# Mutating a minibinder against proteasome subunit beta

The target, proteasome subunit beta from Xanthomonadaceae (possibly a single domain): MTTLAFDGRLVAIDSQVTAGDLRYEEEKFYRTTDTTGRDLVVFGAGTTSHIQRAVRELSEGFDELTKGEYTILVVGLRDNPVAFYHDGLPLDLRRDFLVAGSGGAIALAAMKAGHNATEAVLMACSTDLYSGPPVQTYDTFNKRFLRKRT

The starting minibinder, 77 residues long: QKYPPIDPNKSAKENVKSLIEWLAENGEDDFVEEIMEYAKREFLQDVKNPAAKLVLEVLIEAYPDKFPDDLKELIAQ

The two are predicted to dock like this:
């Protein structure tokens, strides 16, 4: 389970993995390079093996991603610097806010109230049993991760 | 204005309720409806989604006329 949020500039994601009764910390983003040498950062909610396949397809220059149980946000594509895919399909980012995962409803409410993506995911982590700190934040304007939040 | 920070002395439901009440008073006219439609979609896609269920429970208490009876019954399970 994951909480992923985008506020138009910042991408924020939790770090909790839940497997049965076990909870542990892992990074829920991937760094890769496409066929033109462009660096991509991919943030994912859903089935890990499906997300990893989508990351591989992006790195190999696939025109279409394979369907699967996932939502991803991809930073660094030439023609769409911040791209959203759900179940392999690209979605139009006409909305001011983007959320995905188990804590998404809470994160959406927080961002609608004027909080940034990091604060929104922190709120989801305090409420959703399947989301947890630290919150990883990526600044899509400066193309770098910010200090982790707990 | 920002919503109040999460109060650690309140339950999760009480904190979500405060957020929704703040948005109803201070947010754009469609914000609560957008949250409502998102939470409905997430809950129907995964009926065990606890965050979507919690948000819907708060919204049903505040806006009972916005929800059909069959959805209210499903959420109450």
């Amino acid at each position: 389970m994951t909480t992923l949020a985008f506020d138009g500039r910042l991408v924020a994601i939790d770090s909790q993995v839940t497997a049965g009764d076990l909870r542990y910390e892992e990074e829920k983003f991937y760094r890769t390079t496409d066929t033109t040498g462009r660096d991509l950062v991919v943030f994912g909610a859903g089935t890990t093996s499906h997300i990893q396949r989508a990351v591989r397809e992006l790195s190999e220059g696939f025109d279409e991603l394979t369907k699967g149980e996932y939502t991803i946000l991809v930073v660094g594509l030439r023609d769409n610097p911040v791209a959203f895919y759900h179940d392999g399909l690209p979605l139009d980012l006409r909305r001011d806010f983007l959320v995905a995962g188990s804590g998404g409803a809470i994160a959406l409410a927080a961002m609608k109230a004027g909080h940034n993506a990091t604060e929104a995911v922190l709120m989801a982590c305090s409420t959703d049993l399947y989301s947890g700190p630290p919150v990883q934040t990526y600044d899509t304007f400066n193309k770098r991760f910010l200090r982790k939040r707990t | 204005q920002k919503y109040p920070p999460i109060d650690p002395n309140k339950s999760a439901k009480e904190n979500v309720k405060s957020l929704i009440e703040w948005l109803a008073e201070n947010g754009e006219d469609d914000f609560v409806e957008e949250i409502m439609e998102y939470a409905k979609r997430e809950f129907l896609q995964d009926v065990k989604n606890p965050a979507a269920k919690l948000v819907l429970e708060v919204l049903i208490e505040a806006y009972p006329d916005k929800f059909p009876d069959d959805l209210k019954e499903l959420i109450a399970q």

The site centres on a target helix running from Gly104 to Ala113. Nearby lie the target's Val99 on a strand, Glu119, Met123 and Thr127 on another helix, and Ser102, His115 and Asp128 in loops. All structures and binding effects here come from computation, not experiment. Each candidate is built on, and compared with, the baseline: the best design so far.

## I35M

Ile35, on binder helix 2, rests against target Leu108 and Ala109. Does I35M damage the interface?

Prediction: Yes, binding likely suffers. Methionine keeps Ala109 but loses Leu108, and at target Lys112 a salt bridge from binder Glu28 replaces packing by binder Phe31. Branched isoleucine probably fits this surface better than a flexible chain.

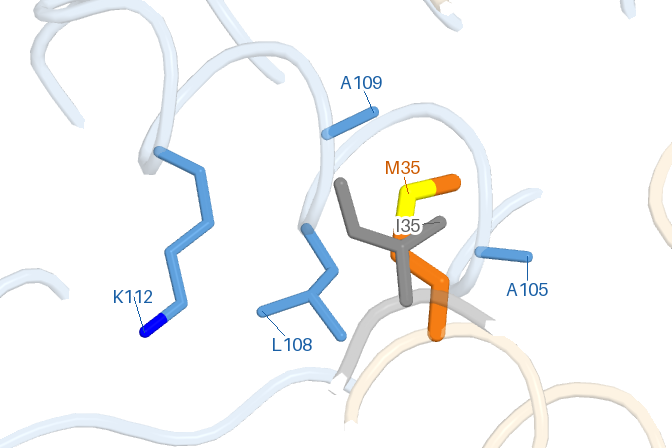
I35M beside target Leu108, Ala109 and Lys112, with the old side chain gray, the new one orange and target residues blue. These views use one predicted model apiece and draw its polar contacts as dashes; the text counts only contacts that most of the models share.

## N49R

Binder Asn49, in a loop, touches target Ser102. Claim: the N49R candidate and the baseline bind about equally. True or false?

Prediction: True, about equally. Arginine only grazes target Gly101, and binder Tyr3 leaves target Met123. The added charge seems to find no partner, and Asn49 stays.

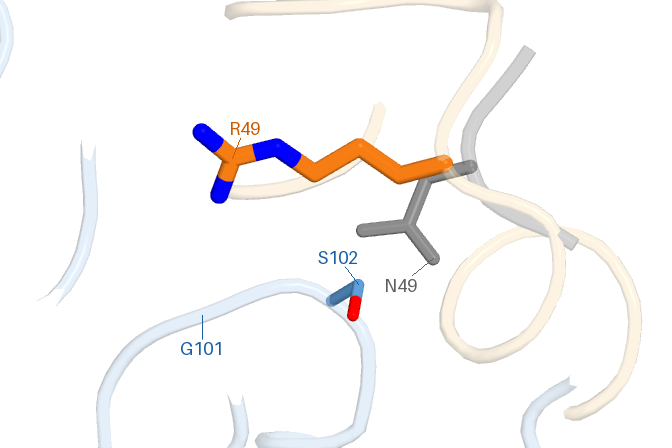
N49R near target Gly101 and Ser102.

## Y38W

Tyr38, on binder helix 2, covers target Val99, Gly104, Ala105 and Leu108. Is binding better after Y38W, or not?

Prediction: No, it is expected to be worse. Tryptophan loses Gly104 while keeping the others. Its larger ring may be unable to settle as closely against the start of the target helix.

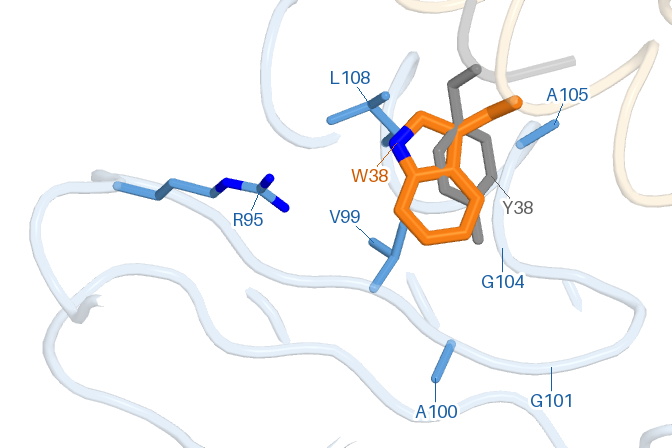
Y38W with target Val99, Gly104, Ala105 and Leu108.

## V16Q

Val16, on binder helix 1, just brushes target Thr127. Where does the V16Q candidate stand relative to the baseline?

Prediction: Level with it, so Val16 remains. Glutamine meets target Ile106 and hydrogen-bonds to Thr127 and the Met123 backbone. The cost of stripping water from its amide may cancel what these bonds provide.

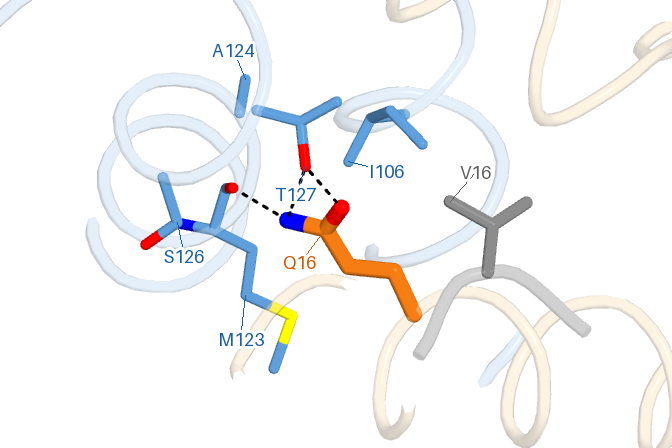
V16Q with target Ile106, Met123 and Thr127.

## A39E

Ala39, on binder helix 2, scarcely reaches target Ala105. How would binding shift with A39E?

Prediction: It would likely weaken. Glutamate now lies against Ala105, and contacts appear elsewhere, but a methyl group cannot compensate a carboxylate. Partly burying that charge is a plausible penalty.

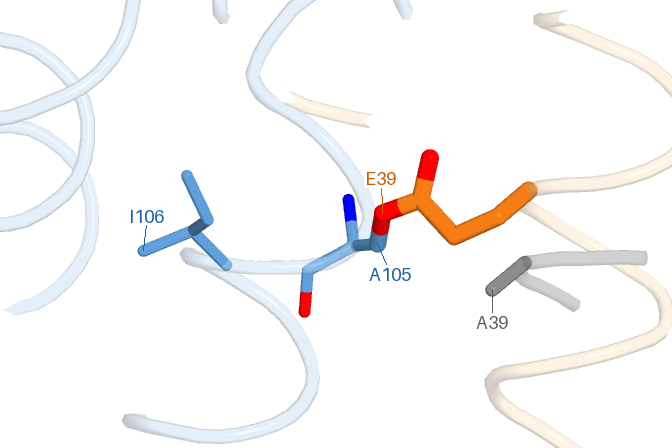
A39E beside target Ala105 and Ile106.

## L23M

Leu23, on binder helix 1, sits against target Ala109, Lys112 and Ala113. Does L23M compromise binding?

Prediction: Yes, modelled binding is compromised. Methionine touches the same residues, while other contacts come and go, including a loss of packing by binder Lys2 and Tyr3. The contacts give no clear explanation.

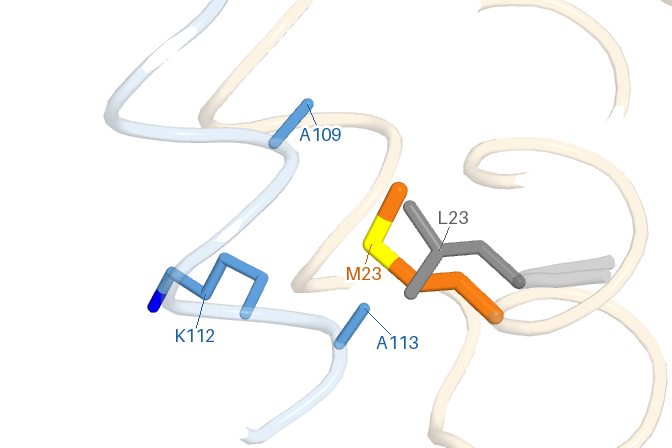
L23M with target Ala109, Lys112 and Ala113.

## Y38L and P50L

Binder Tyr38 spans target Val99, Gly104, Ala105 and Leu108, while Pro50, on binder helix 3, touches target Tyr130. Do Y38L and P50L together damage the interface?

Prediction: No, binding likely holds, though neither mutation is kept. Leu38 retains Ala105 and Leu108, and Leu50 meets target Leu129 instead. Leucine may suffice at position 38, but the mutations could also offset each other.

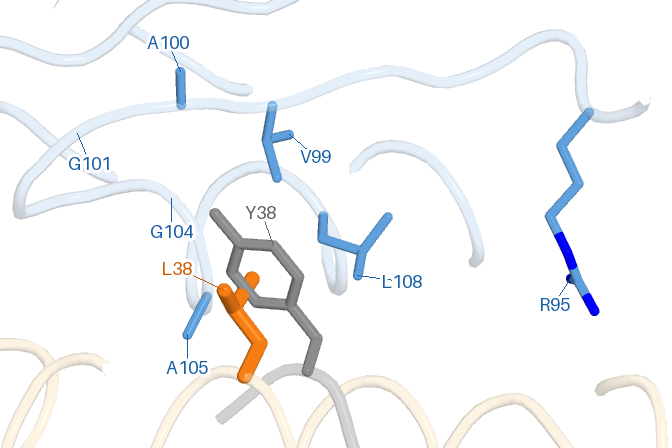
Y38L with target Val99, Gly104, Ala105 and Leu108.

## L23Q

Binder Leu23 offers a nonpolar surface to target Ala109, Lys112 and Ala113. Claim: the L23Q candidate and the baseline bind about equally. True or false?

Prediction: False; the candidate is computed to bind worse. Glutamine keeps only Lys112, and binder Lys2 loses its salt bridge to target Glu119. Taken with L23M, this suggests that leucine's shape and hydrophobicity both matter.

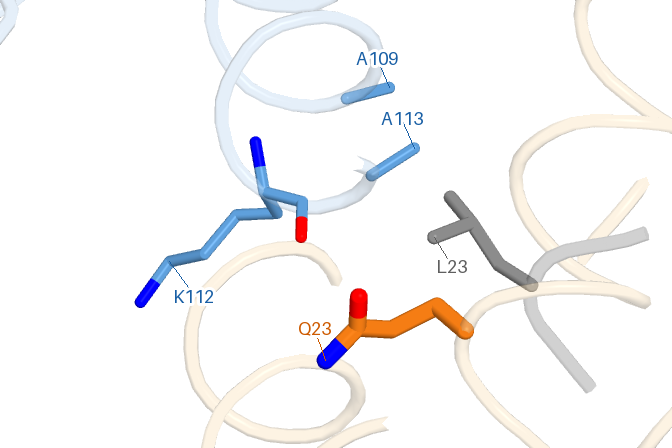
L23Q beside target Ala109, Lys112 and Ala113.

## A51S

Ala51, on binder helix 3, contacts target Ile106. Is binding better after A51S, or not?

Prediction: Better, yes, in the model. Serine keeps Ile106 and hydrogen-bonds to target Asp128. Its hydroxyl probably suits this border between nonpolar and charged surface because it adds a donor with little bulk. A51S joins the baseline.

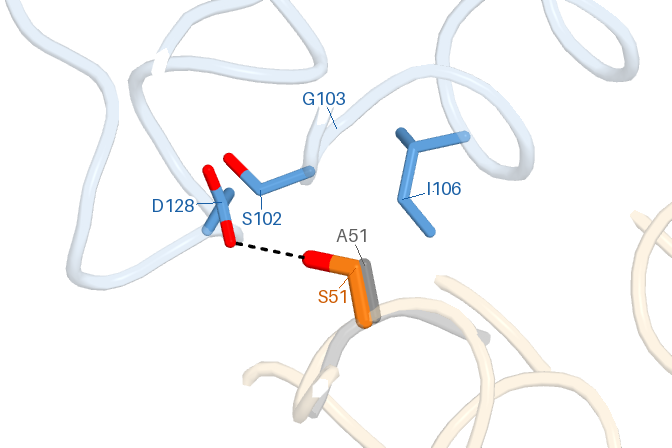
A51S with target Ile106 and Asp128.

## Y3P

In this baseline, Tyr3 in the binder's opening loop touches target Met123 and makes backbone hydrogen bonds with target Ala113 and His115. Where does the Y3P candidate stand?

Prediction: Level with the baseline, which keeps Tyr3. Proline, lacking a backbone NH, lies against target Ala113, Gly114 and His115 without those bonds. The new packing may make up for what is lost.

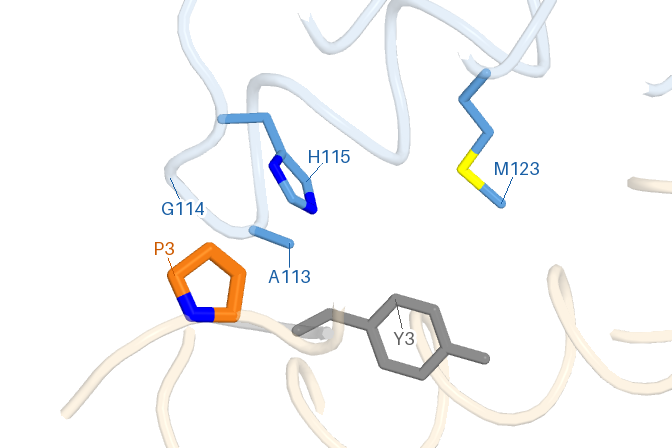
Y3P with target Ala113, Gly114, His115 and Met123.

## A12V and I75V

Ala12, on binder helix 1, skims target Thr127; Ile75, on binder helix 4, has no lasting contact with the target. How would binding shift with A12V and I75V?

Prediction: It would probably strengthen. Val12 meets target Ser126, while Val75 stays out of contact. Binder Tyr3 gains a hydrogen bond to the target's Gly114 backbone, and binder Ser51 loses its bond to Asp128. Fuller packing at position 12 is a plausible cause, but neither mutation is tested alone. Both are carried forward.

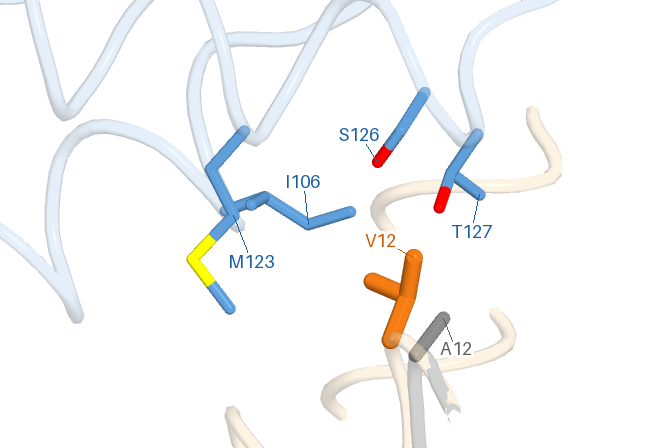
A12V near target Ser126 and Thr127, with the old binder laid onto the new pose.

## S51I

Binder Ser51 now nestles against target Gly103 and Ile106. Does S51I compromise binding?

Prediction: Yes, predicted binding is severely compromised. Isoleucine contacts target Ile106 and Asp128, the binder shifts position, and its Tyr3 loses the bond to target Gly114. A branched, nonpolar side chain probably crowds this spot and offers the aspartate nothing.

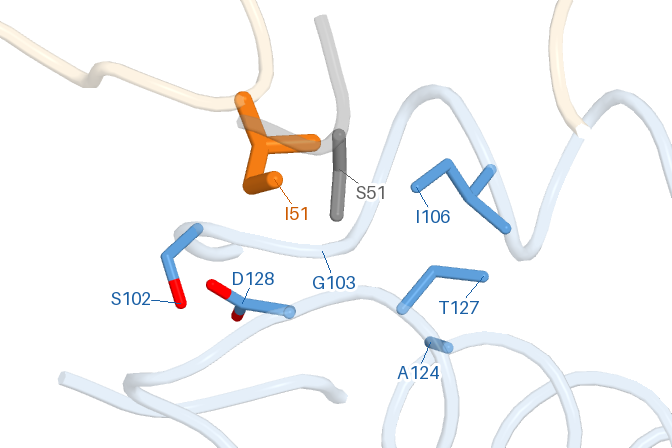
S51I with target Gly103, Ile106 and Asp128.

## S51H

S51H puts a ring in place of the same binder serine, beside target Gly103 and Ile106. Does it damage the interface?

Prediction: Yes, binding likely suffers greatly. Histidine keeps those contacts and hydrogen-bonds to target Thr127 and the backbone of Ser102 and Gly103. As with isoleucine, the cost of accommodating bulk may outweigh any new interactions.

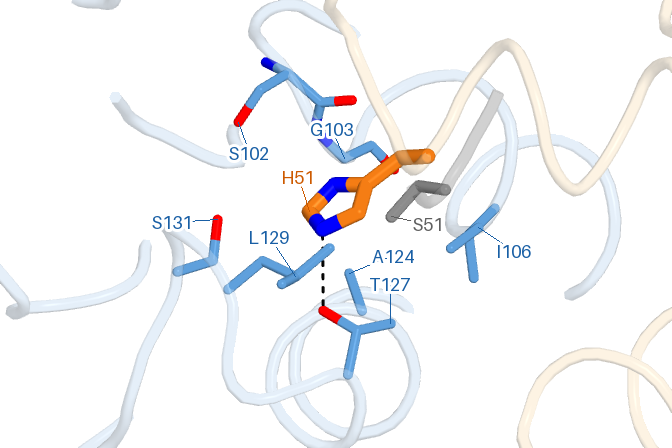
S51H with target Ser102, Gly103, Ile106 and Thr127.

## N15Y

Asn15, on binder helix 1, makes glancing contact with target Met123. Claim: the N15Y candidate and the baseline bind about equally. True or false?

Prediction: False; the candidate is expected to bind far worse. Tyrosine leans on Met123 and hydrogen-bonds to target His115, while binder Tyr3 loses its bond to target Gly114. The ring may intrude on the binder's opening loop, though the contacts hardly explain so large a drop.

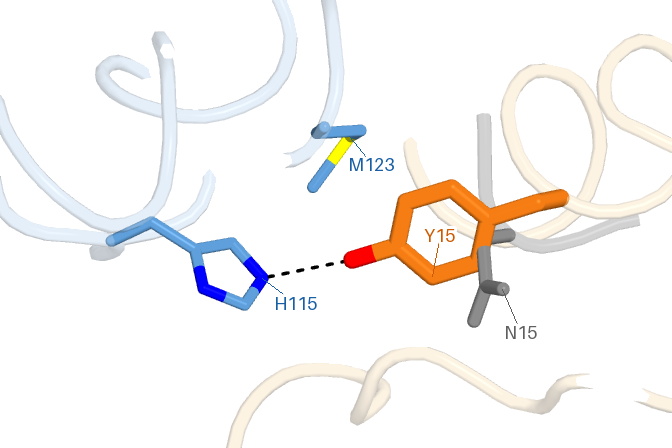
N15Y with target His115 and Met123.

## F31K

Phe31, on binder helix 2, lies against target Lys112. Is binding better after F31K, or not?

Prediction: Yes, computed binding is better, and F31K enters the baseline. Lys31 still touches Lys112 despite their like charges. Farther away, binder Val12 gains target Ile106 and Met123, and binder Ser51 leaves target Gly103 and regains its Asp128 bond. The benefit may come from this subtle reseating, since the local contact does not explain it.

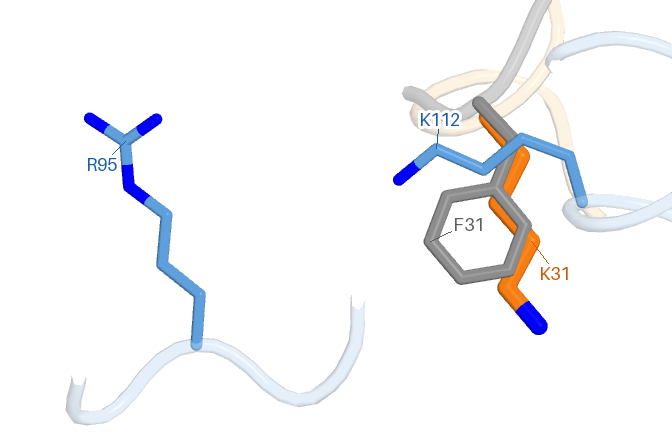
F31K with target Arg95 and Lys112.

## Y38W revisited

Binder Tyr38 still covers target Val99, Gly104, Ala105 and Leu108. Where does Y38W stand relative to the present baseline?

Prediction: Far behind it. Tryptophan keeps Val99 and Leu108 and reaches target Phe97, but abandons Gly104 and Ala105. The binder moves, and its opening loop loses hydrogen bonds to target Gly114 and His115. Again, the ring seems too large.

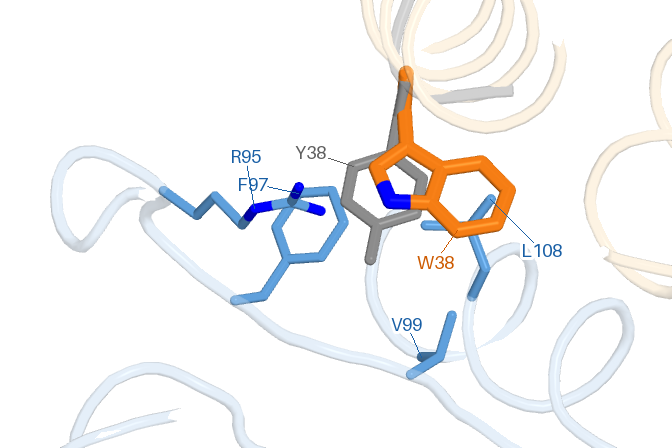
Y38W near target Phe97, Val99 and Leu108, with the old binder laid onto the new pose.

## The design with A12V, F31K, A51S and I75V

The best design carries these four mutations. It is predicted to bind far better than the starting design, with a confidently modelled interface.

Its sequence: QKYPPIDPNKSVKENVKSLIEWLAENGEDDKVEEIMEYAKREFLQDVKNPSAKLVLEVLIEAYPDKFPDDLKELVAQ

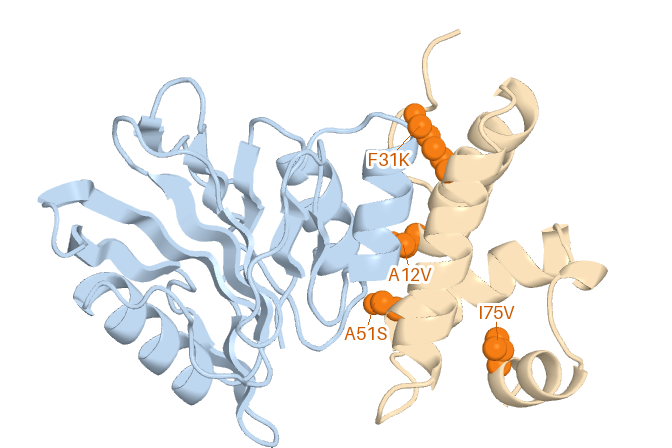
The final complex, with the target pale blue, the binder pale orange and the mutated side chains as orange spheres.

## What this target wants

The predictions favor close nonpolar packing along the target's alanine-rich helix, supplied by binder Leu19, Trp22, Leu23, Ile35, Tyr38 and Val55. Shape appears to matter: leucine at 23 and isoleucine at 35 are preferred to methionine, and tyrosine at 38 to tryptophan.

Around this core, they favor a small hydrogen-bond donor at binder position 51, facing target Asp128, and lysine over phenylalanine at 31, near the salt bridge from binder Glu34 to target Lys112. Binder Val12, favored together with Val75, rests on target Ile106, Met123 and Thr127, while the binder's opening loop holds target Gly114 and His115.

On the binder, the predictions disfavor bulk at 51, tyrosine at 15, glutamine at 23 and glutamate at 39. Extra contacts and hydrogen bonds alone do not ensure better predicted binding; the side chain apparently has to fit the space as well.